# Mutational analysis of a minibinder designed against ArdA

Target, the antirestriction protein ArdA from Clostridium: MFEIYIYNLGTYNTIYTSVTNLDELEDEIFKATNHGMNDYEVGILDYPYDFKVNDLHTLFKIAEDYQTRIEDVGALLHCFSDNEVIEILEKGKFYTIVDSDNEVNAFEEYANEYDIIEIPPHLENYIDYKSMMIDWQHNGLAVEHIGNGQYLIVDTW

Starting binder: SREKRRRMRIYRNLIIAALRGASPEEIEAIRRFLAAQAEDDRLAQFALRRIEFIMRRRRERAEQ

Structure prediction before any mutation:
Amino acid sequence: MFEIYIYNLGTYNTIYTSVTNLDELEDEIFKATNHGMNDYEVGILDYPYDFKVNDLHTLFKIAEDYQTRIEDVGALLHCFSDNEVIEILEKGKFYTIVDSDNEVNAFEEYANEYDIIEIPPHLENYIDYKSMMIDWQHNGLAVEHIGNGQYLIVDTW
Amino acid sequence: SREKRRRMRIYRNLIIAALRGASPEEIEAIRRFLAAQAEDDRLAQFALRRIEFIMRRRRERAEQ
């Protein structure tokens, strides 16, 4: 549940409320703006998730349009533009969140756990994962820190 | 490997089909297929989670 304010630009009144989805946000805006008659601003006071976004309406709209979990859309919006997030979701691109204190270790876990690479077991200790990650990032892989010891990985392969 | 890349394309196409408004029968067939693959394939597990959430949202919207 997001804790928000809605500032009515026509009356200069502020409403404090809570919302969980697009329908609730739109309903609260409608009530706060004299049935939609006034311009408004929305600010986020508290987050139920470990991401931050600048525009709650954008978050909820993308989540509704692409029928995707709000926490996933929020993590993506933390790292990418609105249009990049839409492309990721619209094209069914793979993404995951990995717990790690280290970007290269997050990539290594992703690469091995999802069986994306084929490295003979006797050669695994010779792999320069940092160089491999950089090469993959050059070709469209994203590895982004999202806070709290977590990395978002988006695989465009 | 080529086989893993082929499966990734298939799963992406199934997610796209669900987003573009696959019929209830089609999306249930997609779910069952992905559920069978997900036993041994983490990419299928990802796709299945996407499909199941899409099905949940469709149900919730129909009940409003």

All structures and binding effects described here were computed, and none was measured.

## 1. M8E + L19I

The predicted change in binding for M8E + L19I was a large decrease from the starting design, which remained the baseline. In binder helix 1, M8 had rested against target F94 and W157, and L19 against target Y66 and E90. The variant could not be docked reliably. A charge beside aromatic rings or the branching of isoleucine may have been responsible.

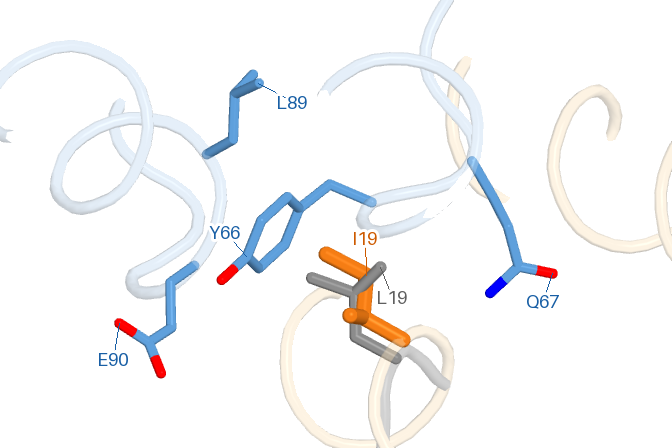
L19I, overlaid on the baseline pose near target Y66 and E90, with the old side chain gray, the new one orange and target residues blue. Dashes in these pictures mark polar contacts in a single prediction; the text follows the consensus of the predictions, so the two can differ.

## 2. F53D + R57Q

Versus the baseline, F53D + R57Q was predicted to bind better and was carried forward. In helix 3, F53 had packed against target Q67, T68 and R69, whereas D53 formed a salt bridge with R69, despite the nearby negative charge of target D72. Position 57 exchanged a salt bridge with target E64 for a hydrogen bond to the target A63 backbone. Binder R49 also gained contact with R69. The two mutations' contributions were not separated.

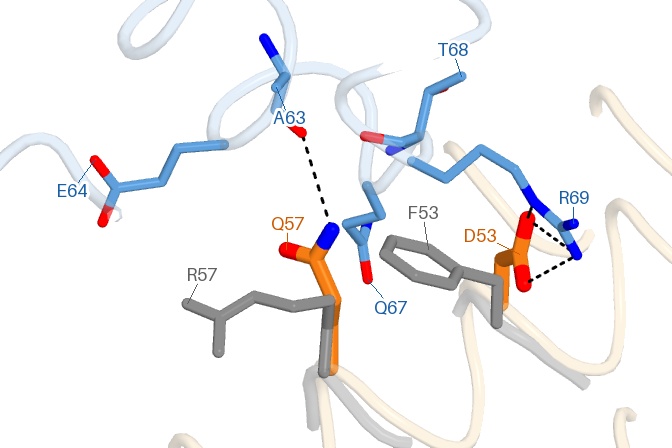
F53D + R57Q beside target A63, E64, Q67, T68 and R69.

## 3. R50H + R58F

The modelled binding outcome for R50H + R58F, relative to the baseline, was a large loss. Both helix 3 arginines had only grazed the target, R50 near Y66, T68, L89, G92 and Y95, and R58 near Q67. The variant nevertheless had no dependable pose, a result these faint contacts did not explain.

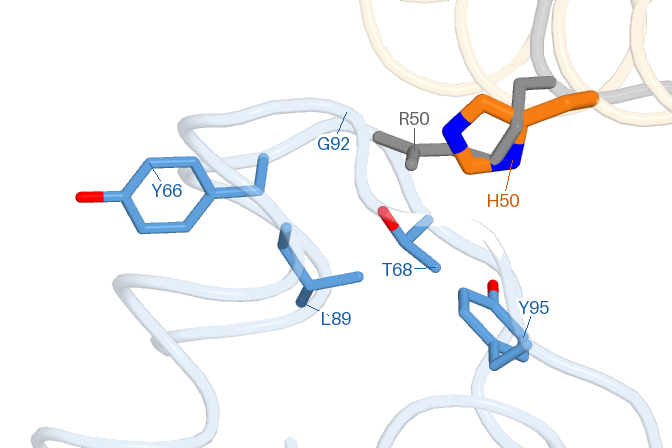
R50H, overlaid on the baseline pose among target Y66, T68, L89, G92 and Y95.

## 4. Q57Y

The Q57Y variant was predicted to be a greatly improved binder and became the baseline. Glutamine had contacted target A63 and Q67. Tyrosine lay across target A63, E64, Q67 and T68 and hydrogen-bonded to the T68 backbone, while binder D53 gained a bond to the target R69 backbone. The broad ring probably covered this helix end and adjoining loop more fully.

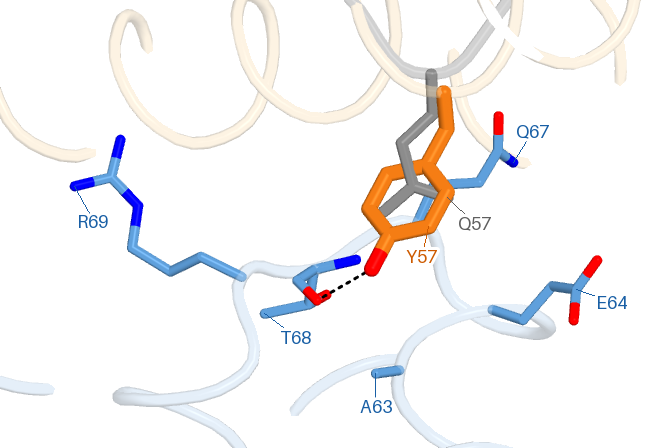
Q57Y beside target A63, E64, Q67 and T68.

## 5. D53S

Our model estimated that D53S diminished binding, so D53 was retained. Serine hydrogen-bonded to the backbone of target Q67 and R69 but lacked aspartate's packing and salt bridge with R69. Binder R49 also lost a salt bridge to target D72. Charge pairing at this loop appeared to be worth more than an additional neutral hydrogen bond.

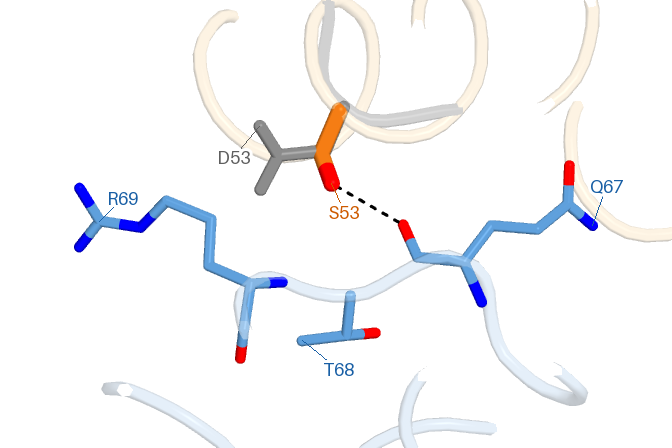
D53S beside target Q67, T68 and R69.

## 6. K4R + Y57R

The next variant, K4R + Y57R, was predicted to hurt binding substantially and was set aside. In helix 1, position 4 moved its salt bridge from target D115 to D155 and touched target I116. R57 paired with target E64 but gave up the tyrosine's contacts with A63 and T68, and binder D53 lost its backbone bond to target R69. Given the effect of Q57Y, removal of the ring was the likelier cause, although K4R was not tested alone.

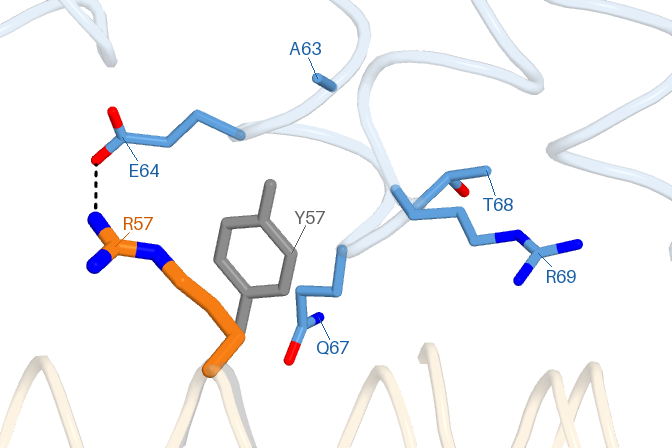
Y57R beside target A63, E64, Q67 and T68.

## 7. R50Q

For R50Q, the computed change in binding was a large decrease, and the baseline stood. In that baseline, R50 donated a hydrogen bond to the backbone of target L89. With the shorter, neutral glutamine, no reliable complex emerged. Arginine's reach or charge therefore seemed important, which could also account for the result with R50H + R58F.

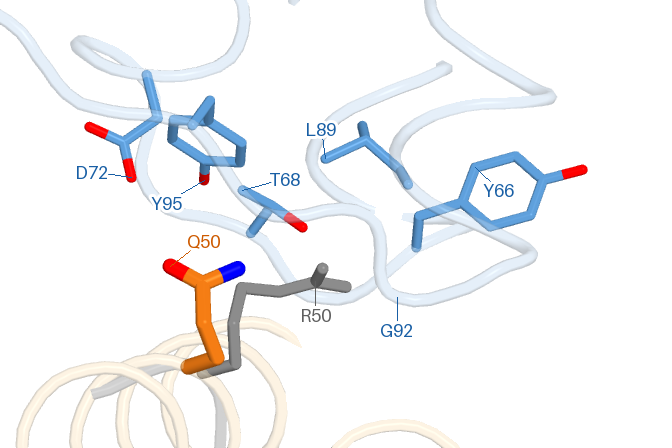
R50Q, overlaid on the baseline pose near target L89, G92 and Y95.

## 8. F46I

Compared with the baseline, F46I was predicted to bind far worse and was not kept. F46, in helix 3, had packed against target K93, F94 and Y95. Isoleucine kept F94 and touched target Y114, but left K93 and Y95. Binder D53 and R61 also lost hydrogen bonds to the target backbone, and new contacts from binder Y11, R50 and R58 did not compensate. The branched side chain probably filled this site less well than a flat ring.

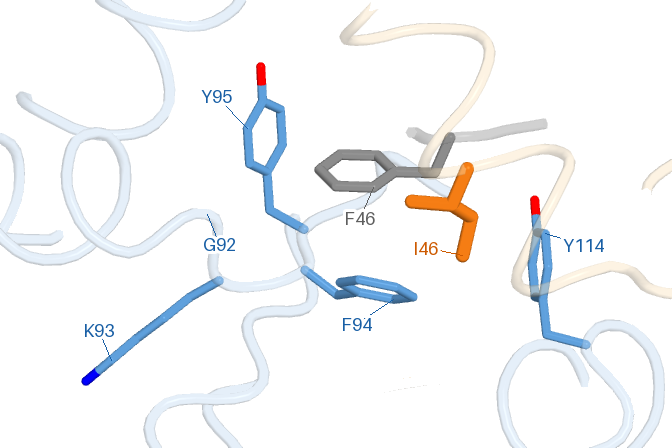
F46I beside target K93, F94, Y95 and Y114.

## 9. F46Y

The expected binding outcome for F46Y, against the same baseline, was a large loss, and F46 stayed. Tyrosine preserved packing with target F94 and Y95 and hydrogen-bonded to the target K93 backbone. However, binder I15, L19 and R50 lost their contacts with target G92, E90 and L89, respectively. Accommodating the hydroxyl may have displaced the binder from this stretch, suggesting that aromatic character alone was insufficient.

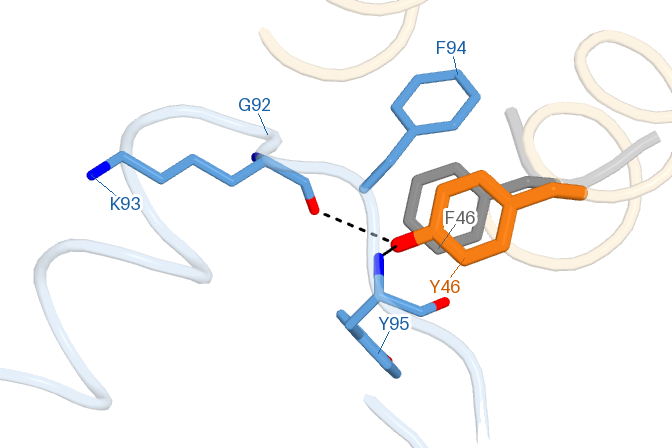
F46Y beside target K93, F94 and Y95.

## 10. K4Y

The K4Y variant was modelled as an improved binder and replaced the baseline. Lysine had formed a salt bridge with target D115. Tyrosine instead packed against target I116 and W136 and hydrogen-bonded to target Y110 and D155, a mixed environment suited to a ring with a polar tip. Binder R5, R7 and M8 also gained contacts with target D155, Y114 and F94, respectively, suggesting that helix 1 was better seated.

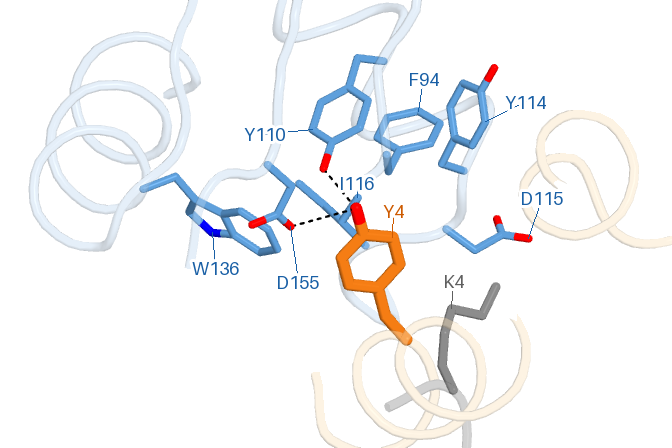
K4Y among target Y110, D115, I116, W136 and D155.

## 11. M8V

Our model estimated that M8V left binding essentially unchanged, and M8 was retained. Methionine had touched target F94 and D155, whereas valine touched target W157. One nonpolar contact apparently substituted for another, indicating some tolerance for a smaller hydrophobic residue.

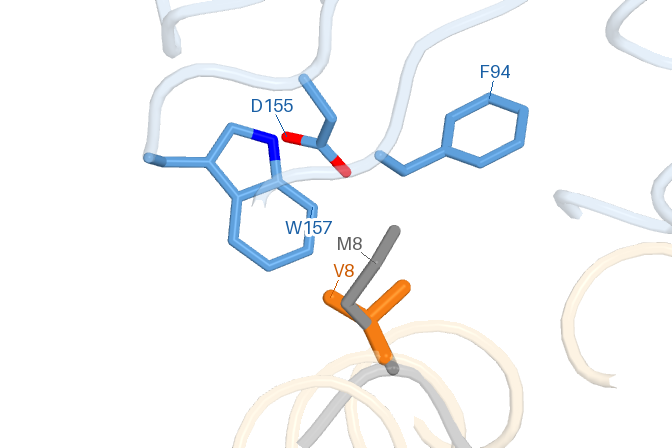
M8V near target F94, D155 and W157.

## 12. I15A + I54M

Next came I15A + I54M, which was predicted to weaken binding sharply and was discarded. In helix 1, alanine lost the contact that I15 had made with target G92, while M54 in helix 3 still met target Q67. Binder R12 lost contacts with target K93 and D155, and binder L19 with target E90, despite new polar contacts from binder R58 and R61. Glycine leaves room for a bulky partner, so the truncation at 15 was a plausible but unisolated cause.

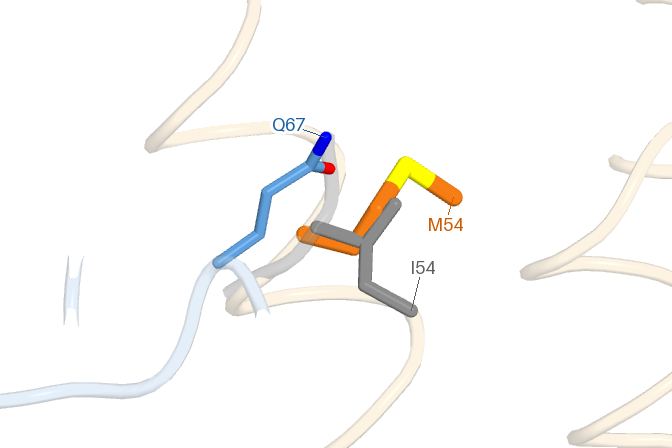
I54M beside target Q67.

## 13. R7A + R42V

The calculated change in binding for R7A + R42V was a large decrease, leaving the baseline in place. R7, in helix 1, had hydrogen-bonded to the target Y114 backbone. R42, in helix 3, had packed against target E113 and Y114 and formed a salt bridge with E113. Neither short, nonpolar replacement could supply such polar interactions, and the variant's pose was uncertain. Either mutation, or both, could have been responsible.

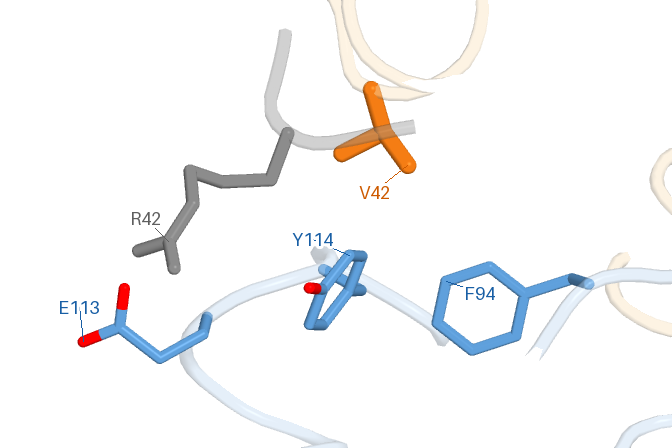
R42V, overlaid on the baseline pose near target E113 and Y114.

## 14. Y57W

Versus the baseline, Y57W was predicted to bind about equally well, so Y57 remained. Tryptophan covered target A63, E64 and Q67, as tyrosine did. It also packed and hydrogen-bonded at target T68, contacts that tyrosine made in some models. The site appeared to accommodate the larger ring without benefiting from it.

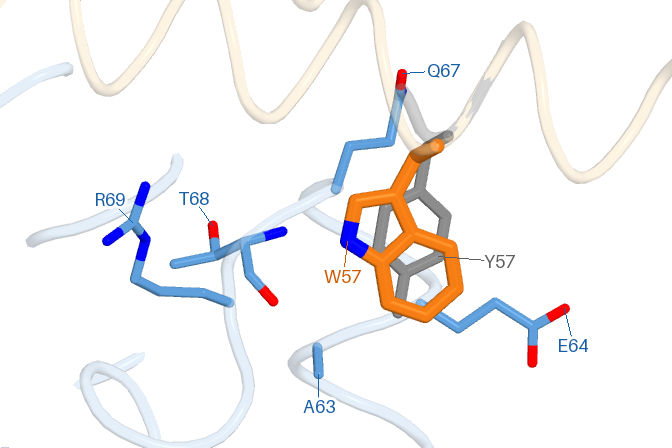
Y57W beside target A63, E64, Q67 and T68.

## 15. N13D + I16V

The predicted binding outcome for N13D + I16V, relative to the baseline, was a gain, and both helix 1 mutations were carried forward. Position 13 had no persistent target contact before or after, and V16 packed against target K91 as I16 had. The contacts did not explain the improvement or favor either mutation as its source.

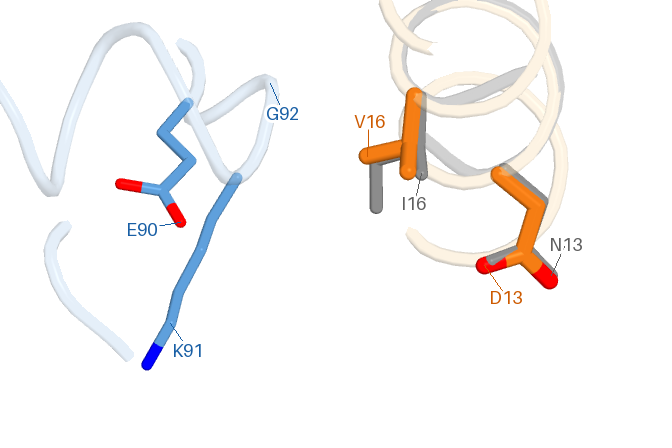
N13D + I16V, with target E90, K91 and G92.

## 16. L43S

The L43S variant was computed to be an impaired binder and was not adopted. L43, in helix 3, had packed against target F94 and Y114, whereas serine merely brushed Y114. At target D155, binder R12 gained a salt bridge and binder M8 lost contact. The small polar side chain probably left the two aromatic rings poorly covered.

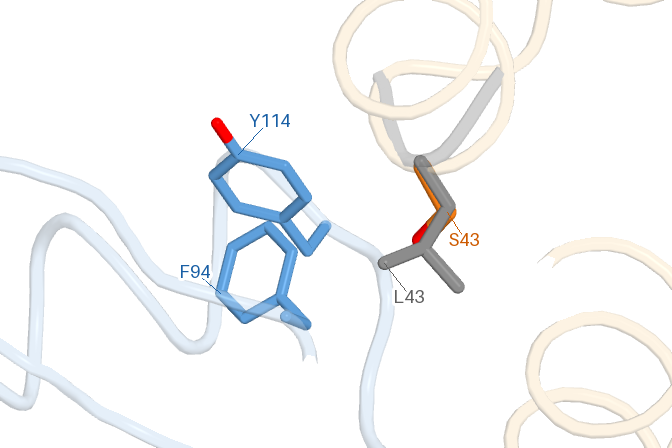
L43S beside target F94 and Y114.

## 17. R12M + R50K

Our model estimated that R12M + R50K diminished binding, and both arginines were kept. M12, in helix 1, still packed against target K93 but could not reproduce R12's hydrogen bonds to the backbone of target D155 and W157. K50 bonded to target T68 and Y95 in place of L89, and binder D53 lost its salt bridge with target R69. Unlike the glutamine variant, this one retained a pose, consistent with a role for positive charge at 50. The decline could not be assigned to either mutation.

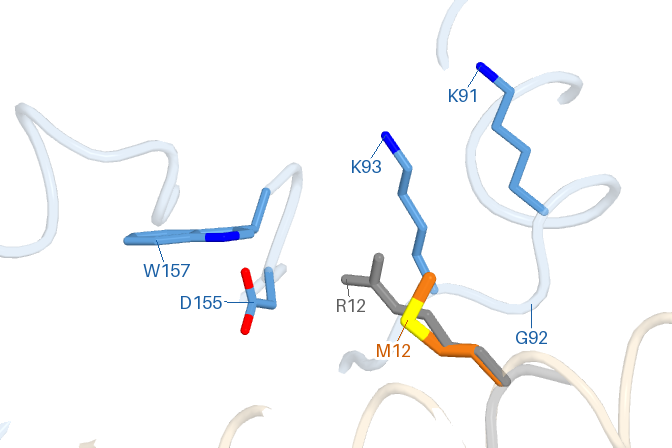
R12M near target K93, D155 and W157.

## 18. Y57F

Finally, Y57F was predicted to make little difference to binding, and the baseline was unchanged. Phenylalanine preserved packing against target A63, E64, Q67 and T68 without the hydrogen bond to T68. Together with Y57W, this suggested that the aromatic surface mattered more than the hydroxyl.

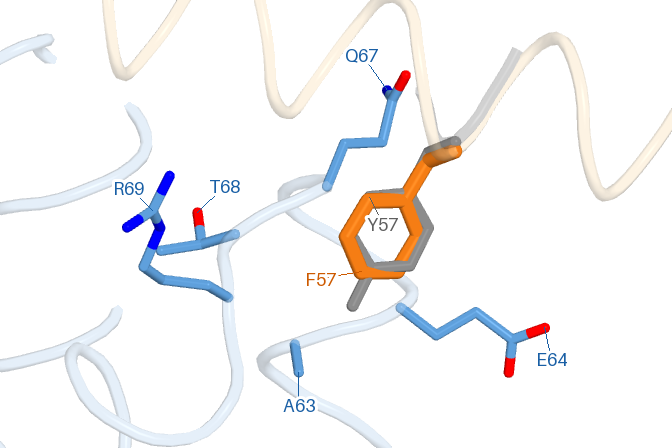
Y57F beside target A63, E64, Q67 and T68.

## Final design and interface preferences

The best design, variant 15, carried K4Y + N13D + I16V + F53D + R57Y relative to the start. It had a confidently modelled interface and was predicted to bind far better than the starting binder.

Final sequence: SREYRRRMRIYRDLIVAALRGASPEEIEAIRRFLAAQAEDDRLAQFALRRIEDIMRYRRERAEQ

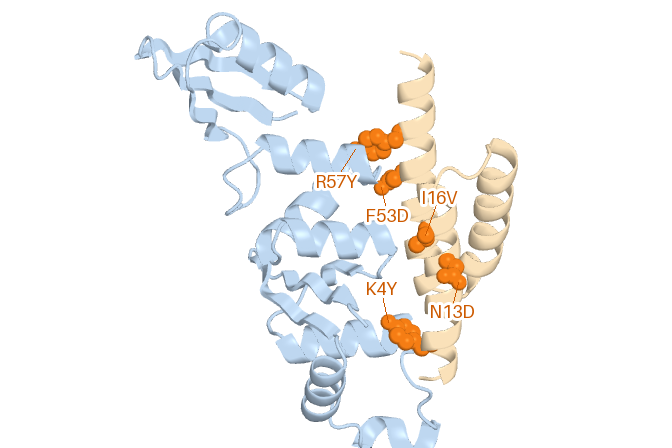
The final complex, with the target pale blue, the binder pale orange and side chains that differ from the start as orange spheres.

The predictions favored an interface carried by binder helices 1 and 3, with three aromatic anchors. These were tyrosine at 4, between target I116, W136, Y110 and D155; phenylalanine at 46, against target K93 to Y95; and tyrosine, phenylalanine or tryptophan at 57, over target A63, E64, Q67 and T68. They also favored leucine at 43 against target F94 and Y114, arginine at 50 reaching the target L89 backbone, and aspartate at 53 opposite target R69. Position 8 accepted methionine or valine.

Evidence from paired mutations only, and therefore less certain, supported keeping binder R7, R12 and R42 for polar contacts, I15 and L19 for packing, and D13 with V16. The changes to avoid, according to the predictions, were isoleucine or tyrosine at 46, serine at 43 or 53, glutamine at 50, and loss of the ring at 57, even in exchange for a salt bridge.